# Fitting a Small Helical Binder to a tRNA Ligase Subunit

The target is the beta subunit of bacterial phenylalanine--tRNA ligase, possibly one domain of it.

Target sequence: MKFSINWLREFVDLPENPEEIAELLTRAGVETENIETRGAKIDKVIVSQITASSRHPNADRLTVCEVHDGSGTKRQIVCGATNYKVGDKVPLALPGTKLPNGTEIRKSKLRGVESEGMLCSPIELGLGDDASGLLILSPDAKIGMPIGDLFPADTILDVEITPNRGDLLSHFGLAREIAA

Starting binder, the first incumbent: QTPEEMLEEIYREYPGNRHAFFMKAHYSFRDYLEEQGLSFEENEEAYDEVMELAEELYDRMQNQ

In silico complex, binder last:
């Protein structure tokens, strides 16, 4: 069974780091099969705003966007999504970013047009299986803010729960009593 | 592995996410060139052919 440490910490005072938590669980007879870190691979992804969009001169399925990154200069980004409007705020992976899928973002030409990063969808950020296009952020998101501030890092413990899922019900019960 | 096989794998990783498909295809080919010690500038024609194949494959897979 998988547990979010961020979720667990909402209900119990748990200052230990993930490895220490796994050791506490082992001493209580619960073995940790895996420790998964989320959000940590998106720290070079920032909030940007699309300020212009035009047709790519060499590729019908691509667009050329101008974006503000909070630095006072515009970036040119080649994009393959169609679900955005000019003015939308979207995640921008800066050159040097390594995405959770292992892709390393760099300044490069896409079909002859220079692209200075990559606009991101939820699946590329490890935030879900949404296949619809770019992640459209709140209009209130601050340009230049790291995406991690909107989607905090989390650690997932994959623990062996034998014989059944009864422990999940116990966790919910504890959570409700703490919240009362 | 052929370029078409590579692109089919990428499509299955991101079914219906057009943006993710094309971006992953682009970066995967550039990573391939680096692994082989080849320059992008000297292989831009091959890159364009792969990306055109990606467009054709995307349309075919969407119609299945």
């Amino acid at each position: 069974m998988k547990f979010s440490i961020n979720w667990l910490r909402e209900f119990v005072d748990l200052p230990e780091n993930p490895e220490e938590i796994a050791e506490l669980l082992t001493r209580a007879g619960v073995e940790t099969e895996n420790i998964e870190t989320r959000g940590a691979k998106i720290d070079k992804v920032i909030v940007s705003q699309i300020t212009a969009s035009s047709r790519h001169p060499n590729a019908d399925r691509l667009t050329v966007c101008e974006v503000h990154d909070g630095s006072g200069t515009k970036r040119q980004i080649v994009c393959g999504a169609t679900n955005y409007k000019v003015g939308d705020k979207v995640p921008l992976a800066l050159p040097g970013t390594k995405l959770p899928n292992g892709t390393e973002i760099r300044k490069s030409k896409l079909r002859g047009v220079e692209s200075e990063g990559m606009l991101c969808s939820p699946i590329e950020l490890g935030l879900g299986d949404d296949a619809s296009g770019l992640l459209i952020l709140s209009p209130d998101a601050k340009i230049g803010m790291p995406i991690g501030d909107l989607f905090p890092a989390d650690t997932i413990l994959d623990v062996e729960i034998t014989p059944n899922r009864g422990d999940l019900l116990s966790h919910f019960g504890l959570a409700r009593e703490i919240a009362a | 592995q052929t370029p078409e096989e590579m692109l089919e794998e990428i499509y299955r990783e991101y079914p219906g996410n057009r943006h993710a498909f094309f971006m992953k295809a682009h970066y995967s080919f550039r990573d391939y060139l680096e692994e082989q010690g080849l320059s992008f500038e000297e292989n831009e024609e091959a890159y364009d052919e792969v990306m055109e194949l990606a467009e054709e494959l995307y349309d075919r897979m969407q119609n299945q």

Every structure and every change in binding described here is calculated by a model; none has been measured.

## 1. p.Glu34Thr with p.Asp59Glu

What happens when binder helix 2 swaps an acid for a small polar residue at position 34, while helix 3 lengthens its acid at position 59?

Result: The candidate is predicted to be deleterious, and the incumbent stays. Binder Glu34 forms a salt bridge with target Arg106, whereas Thr34 has no steady contact. Glu59 keeps the salt bridge that Asp59 makes with target Arg61, though nearby binder Glu55 loses its packing on Arg61. Threonine carries no charge to pair with Arg106, which probably contributes, but the effects of the two replacements cannot be separated.

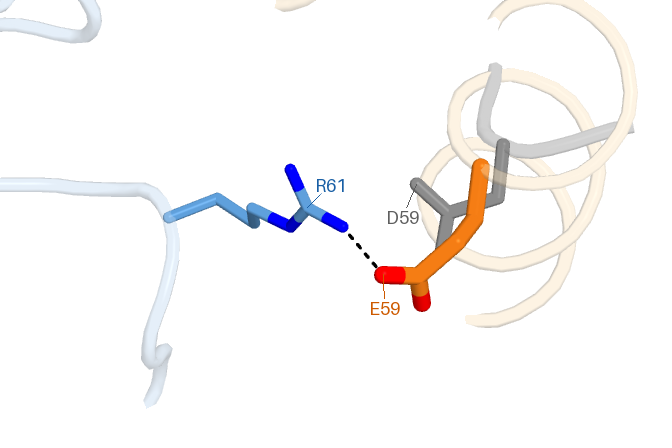
Close-up of p.Asp59Glu, with the old side chain in gray, the new one in orange and target Arg61 in blue. Dashes in these pictures mark polar contacts in a single prediction; only those that persist from model to model count as bonds in the text.

## 2. p.Arg30Tyr

Can an aromatic side chain replace the positive one at position 30 of binder helix 2?

Result: This replacement is predicted to be neutral, so the incumbent is kept. Binder Arg30 packs on target Ser108 but lies near the like charge of target Arg106. Tyr30 packs on both residues and hydrogen-bonds to the backbone of target Lys109. Elsewhere, binder Phe22 loses its packing on Arg61 and binder Asp48 its salt bridge with Arg111. Those losses may offset the local gains.

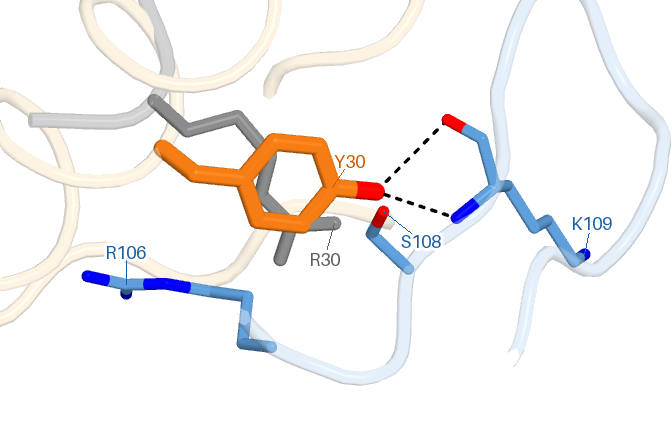
Close-up of p.Arg30Tyr beside target Arg106, Ser108 and Lys109.

## 3. p.Glu44Ser

Does position 44, on binder helix 3, need its acidic side chain?

Result: The candidate comes out behind in the prediction and is not carried forward. Binder Glu44 has only slight contact with target Lys109 and Gly112, and Ser44 has no steady contact at all. A plausible reason is that serine gives up a negative charge close to the positive Lys109.

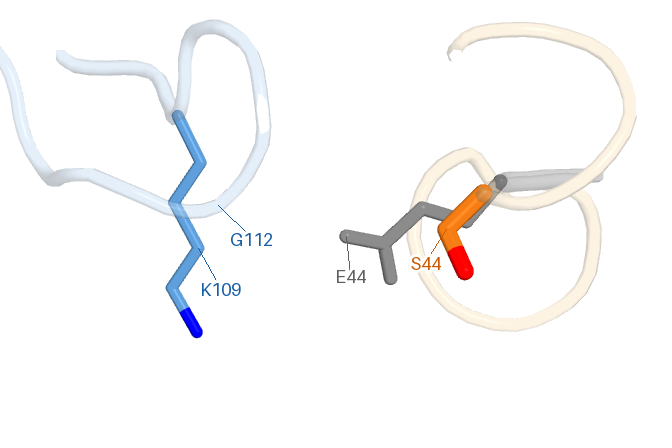
Close-up of p.Glu44Ser near target Lys109 and Gly112.

## 4. p.Ala20Ser

What does one added hydroxyl do at position 20 of binder helix 2?

Result: It is expected to enhance affinity, and the candidate becomes the new incumbent. Binder Ala20 packs on target Glu124; Ser20 hydrogen-bonds to it instead. Binder Asn17 loses its hydrogen bond to target Ser121, and binder Arg30 no longer sits close to the like charge of Arg106. The likely benefit is that serine is nearly as small as alanine, yet polar enough to engage an acid.

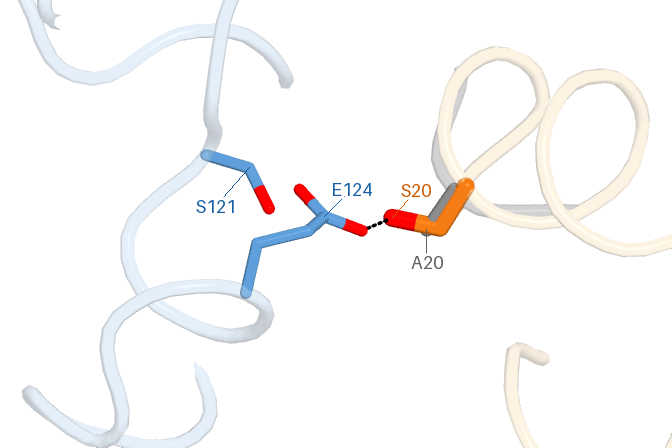
Close-up of p.Ala20Ser beside target Ser121 and Glu124.

## 5. p.Ser28Ala

With Ser20 in place, does removing a different hydroxyl, at position 28 of the same helix, matter?

Result: Predicted binding hardly moves; the replacement is neutral and is not adopted. Neither binder Ser28 nor Ala28 has a steady target contact. Binder Lys24 loses its hydrogen bond to the backbone of target Asn101, without a visible penalty. A side chain that does not touch the target probably has little direct influence.

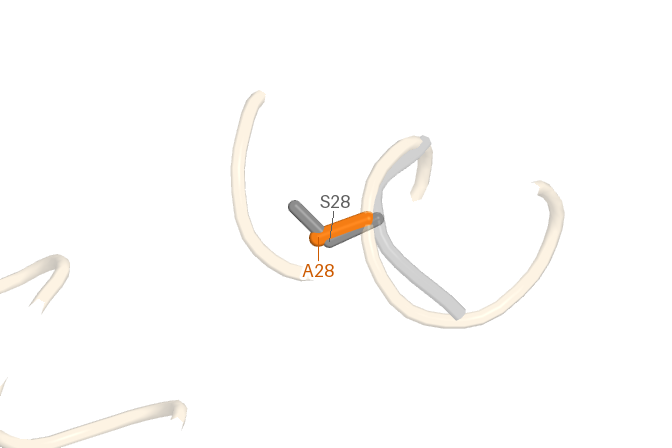
Close-up of p.Ser28Ala, with no target residue close enough to be drawn.

## 6. p.Asp31Arg with p.Glu56Arg

Can two acids, one on binder helix 2 and one on helix 3, both become arginine?

Result: Together they are predicted to be neutral, and the incumbent remains. Binder Asp31 makes slight contact with target Arg106, while Arg31 makes similarly slight contact with target Gly102. Position 56 has no steady target contact before or after. With so little contact at stake, even a reversal of charge may cost little here.

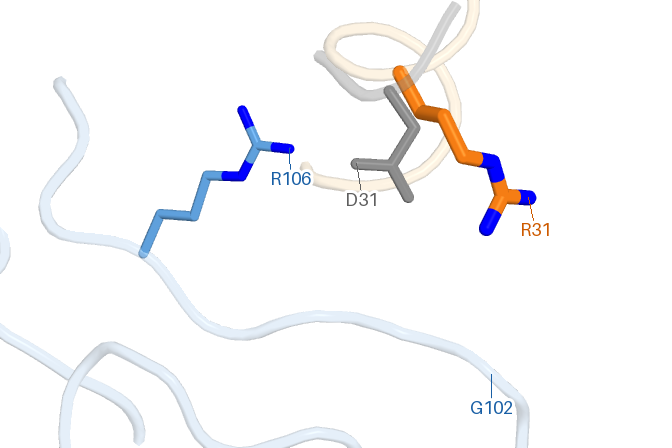
Close-up of p.Asp31Arg with target Gly102 and Arg106.

## 7. p.Ser20Gly with p.Glu44Leu

What if position 20 loses its side chain and position 44 trades its charge for a greasy one?

Result: The candidate is predicted to be deleterious, leaving the incumbent in place. Ser20's hydrogen bond to target Glu124 gives way to slight contact from Gly20. Glu44, which in this incumbent forms a salt bridge with target Lys109, becomes a leucine without steady contact. Binder Asn17 gains a hydrogen bond to Glu124, but binder Lys24 loses one to the backbone of Asn101. Both replacements remove polar partners, a likely handicap, though their shares are unknown.

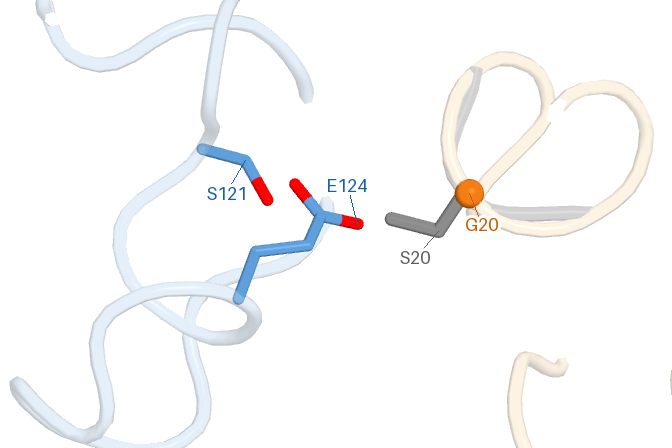
Close-up of p.Ser20Gly beside target Ser121 and Glu124.

## 8. p.Glu44Trp with p.Glu52Trp

Can two large aromatic residues stand in for two acids on binder helix 3?

Result: The prediction calls this pair neutral, and it is not carried forward. The salt bridge between binder Glu44 and target Lys109 disappears, as Trp44 has no steady contact. Glu52's salt bridge with target Arg111 shrinks to slight contact from Trp52. Meanwhile, binder Asn17 gains contacts with target Ala131 and Ser132, and binder Met23 packs on Cys79, while binder Arg18 loses two hydrogen bonds to the target backbone. These shifts may balance, but the contacts do not settle it.

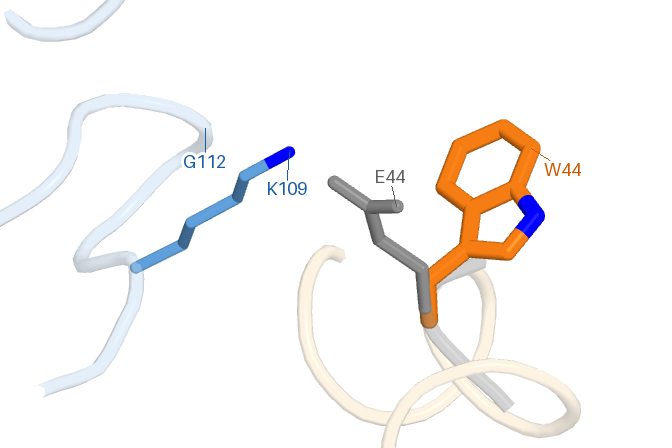
Close-up of p.Glu44Trp near target Lys109 and Gly112.

## 9. p.Arg30Leu with p.Asp31Arg

What if position 30 becomes hydrophobic while its neighbor, position 31, becomes positive?

Result: This candidate comes out ahead in the prediction and takes over as the incumbent. The contacts change remarkably little: binder Arg30 lightly touches target Ser108 and Lys109, and Leu30 only Ser108. Asp31's slight contact with target Arg106 becomes slight contact between Arg31 and Gly102. These contacts do not explain the gain, and the pair does not show which replacement matters.

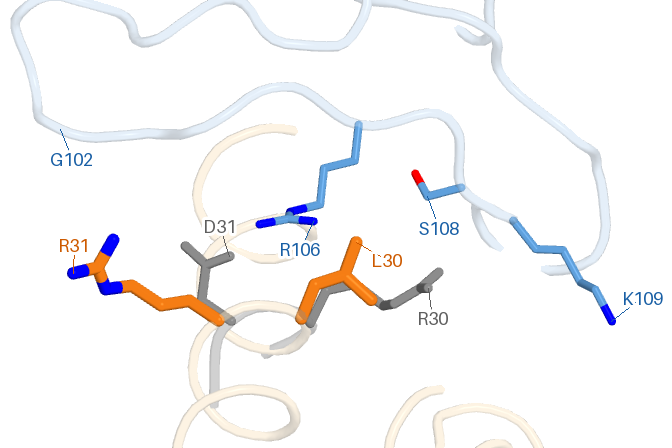
Close-up of p.Arg30Leu and p.Asp31Arg with target Gly102, Arg106, Ser108 and Lys109.

## 10. p.Leu30Tyr with p.Glu34Tyr

How do two tyrosines on binder helix 2 compare with Leu30 and Glu34?

Result: They are expected to reduce affinity, so the incumbent holds. Tyr30 packs on target Arg106 and Ser108 and hydrogen-bonds to the backbone of Lys109, far more contact than Leu30 makes. Yet Tyr34 only lightly touches Arg106, where Glu34 forms a salt bridge. The extra aromatic contact probably does not repay the lost charge pairing, although the two replacements are not tested apart.

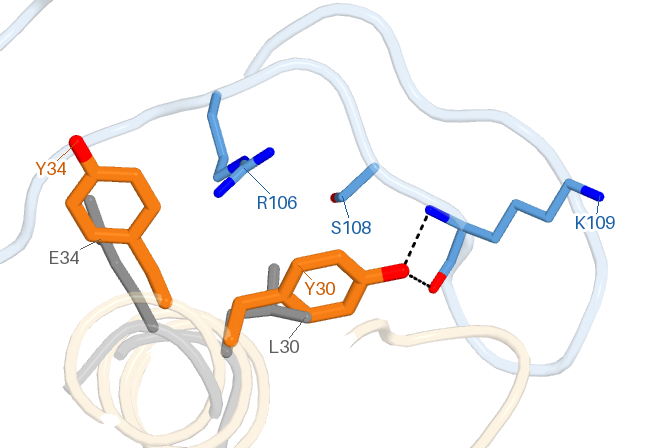
Close-up of p.Leu30Tyr and p.Glu34Tyr beside target Arg106, Ser108 and Lys109.

## 11. p.His26Lys

Can a flexible, positively charged lysine take the place of histidine at position 26 of binder helix 2?

Result: The replacement is predicted to be strongly deleterious, and the incumbent stays. Binder His26 hydrogen-bonds to target Ser108 and packs on target Leu110. For Lys26 the model cannot settle on a reliable placement of the binder, so there are no new contacts to interpret. Lysine's charge is probably a poor match for the greasy Leu110.

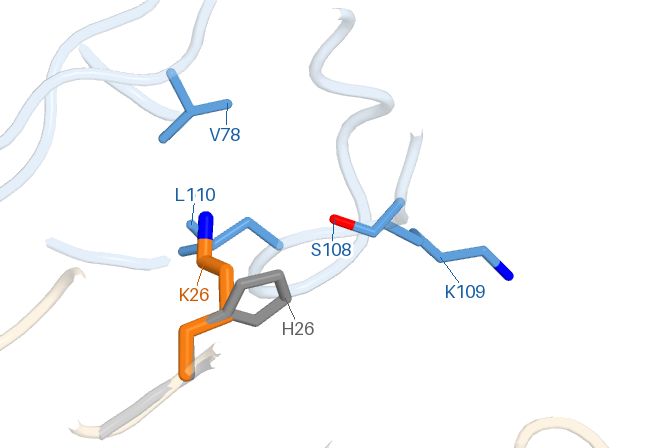
Close-up of p.His26Lys, laid onto the earlier design's pose, with target Val78, Ser108, Lys109 and Leu110.

## 12. p.Met61Glu

Does exchanging a hydrophobic residue for an acid matter near the end of the binder, at position 61 of helix 3?

Result: No real change is predicted; the replacement is neutral and is left out. Neither Met61 nor Glu61 has a steady target contact, which plausibly explains the indifference.

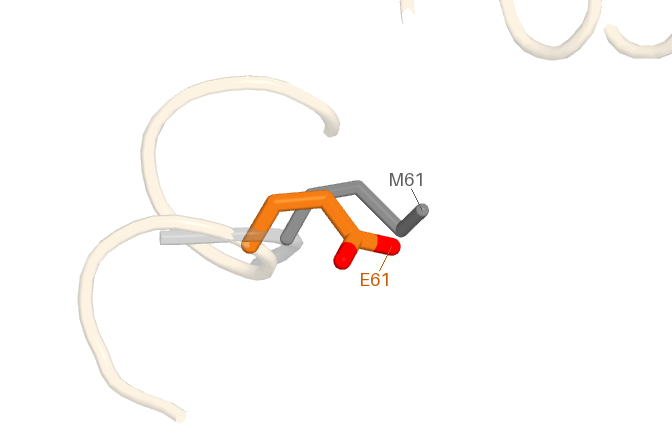
Close-up of p.Met61Glu, with no target residue close enough to be drawn.

## 13. p.Tyr47Asp with p.Glu52Gln

Can binder helix 3 give up an aromatic ring at position 47 and a charge at position 52?

Result: The pair is predicted to be neutral, and the incumbent is retained. Tyr47 packs on target Arg111 and hydrogen-bonds to its backbone; Asp47 only lightly touches target Lys109. Glu52's salt bridge with Arg111 becomes slight contact from Gln52. New packing appears elsewhere: binder His19 on Met118, Met23 on Cys79 and Tyr27 on Arg106. These gains may compensate for the losses.

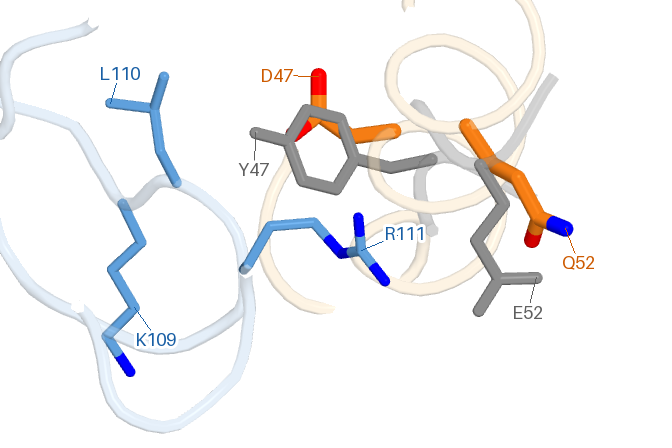
Close-up of p.Tyr47Asp and p.Glu52Gln with target Lys109, Leu110 and Arg111.

## 14. p.Glu55Gly

What changes when position 55 of binder helix 3 has no side chain?

Result: Little, according to the model: the replacement is neutral and is not adopted. Binder Glu55 forms a salt bridge with target Arg111, whereas Gly55 makes a hydrogen bond to target Arg61 through its own backbone. Other binder acids also pair with Arg111, which may make this one dispensable.

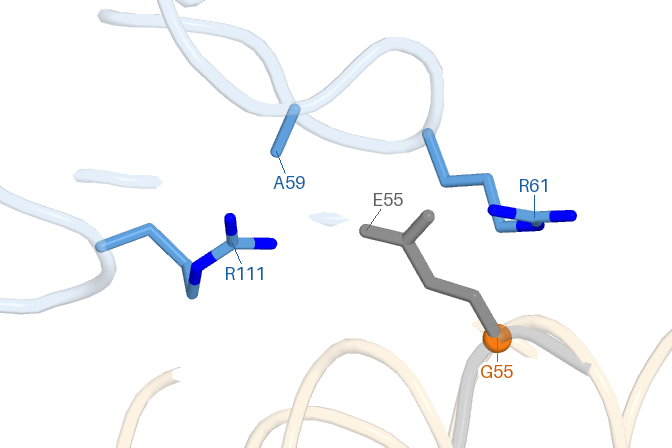
Close-up of p.Glu55Gly near target Ala59, Arg61 and Arg111.

## 15. p.Glu8Arg

Can a reversal of charge on binder helix 1, at position 8, affect binding?

Result: It is predicted to be beneficial, and the candidate becomes the incumbent. Neither Glu8 nor Arg8 has a steady target contact. Binder Met23 gains packing on target Cys79, but the same gain accompanies neutral candidates, so it is not a convincing cause. The contacts leave this improvement unexplained.

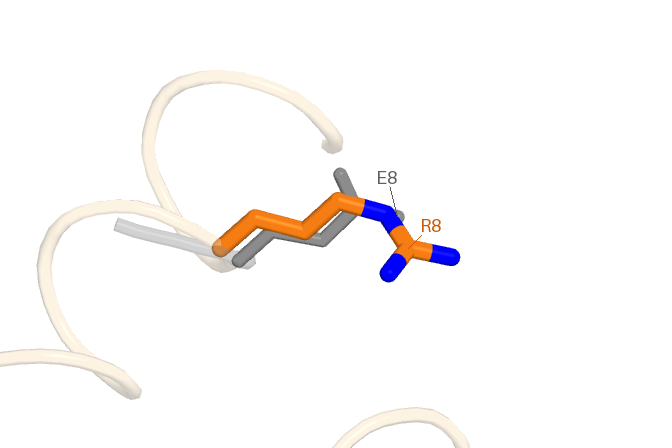
Close-up of p.Glu8Arg, with no target residue close enough to be drawn.

## The final design

The last incumbent is the overall best, and its predicted binding is far better than the starting design's. It carries p.Glu8Arg, p.Ala20Ser, p.Arg30Leu and p.Asp31Arg.

Final binder: QTPEEMLREIYREYPGNRHSFFMKAHYSFLRYLEEQGLSFEENEEAYDEVMELAEELYDRMQNQ

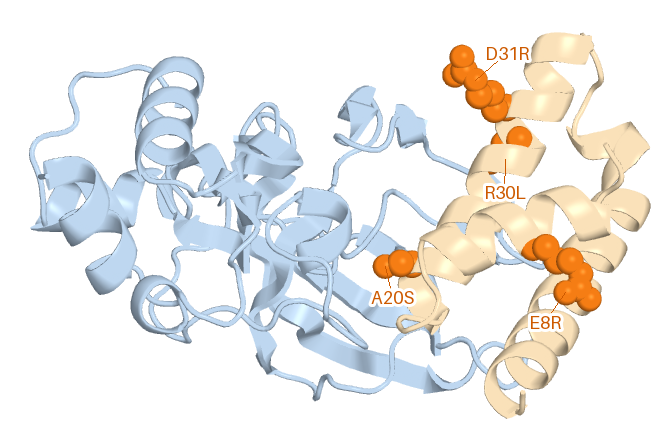
The whole final complex, with the target in pale blue, the binder in pale orange and the side chains that differ from the start as orange spheres.

## What this target wants from a binder

The predictions favor a binder whose helix 2 does the central work. Position 26 gives the clearest warning: keep histidine against target Ser108 and Leu110, and avoid lysine. Position 20 favors a small hydroxyl side chain facing target Glu124; glycine looks unfavorable there, though it is tested only alongside a change at position 44.

Position 34 appears to need an acid for target Arg106, since both candidates that lose it fare worse, each with a second replacement present. At position 30, leucine is part of a successful pair with Arg31, while tyrosine brings more contacts without a predicted gain. More contact is not automatically better binding.

On helix 3, an acid at position 44 suits target Lys109. Serine alone is unfavorable there, but the neutral tryptophan pair keeps this lesson tentative. Positions 47, 52 and 55 tolerate the replacements tried, even when contacts with target Arg111 weaken. Positions 28 and 61 look permissive, and position 8 favors arginine for reasons the contacts do not reveal.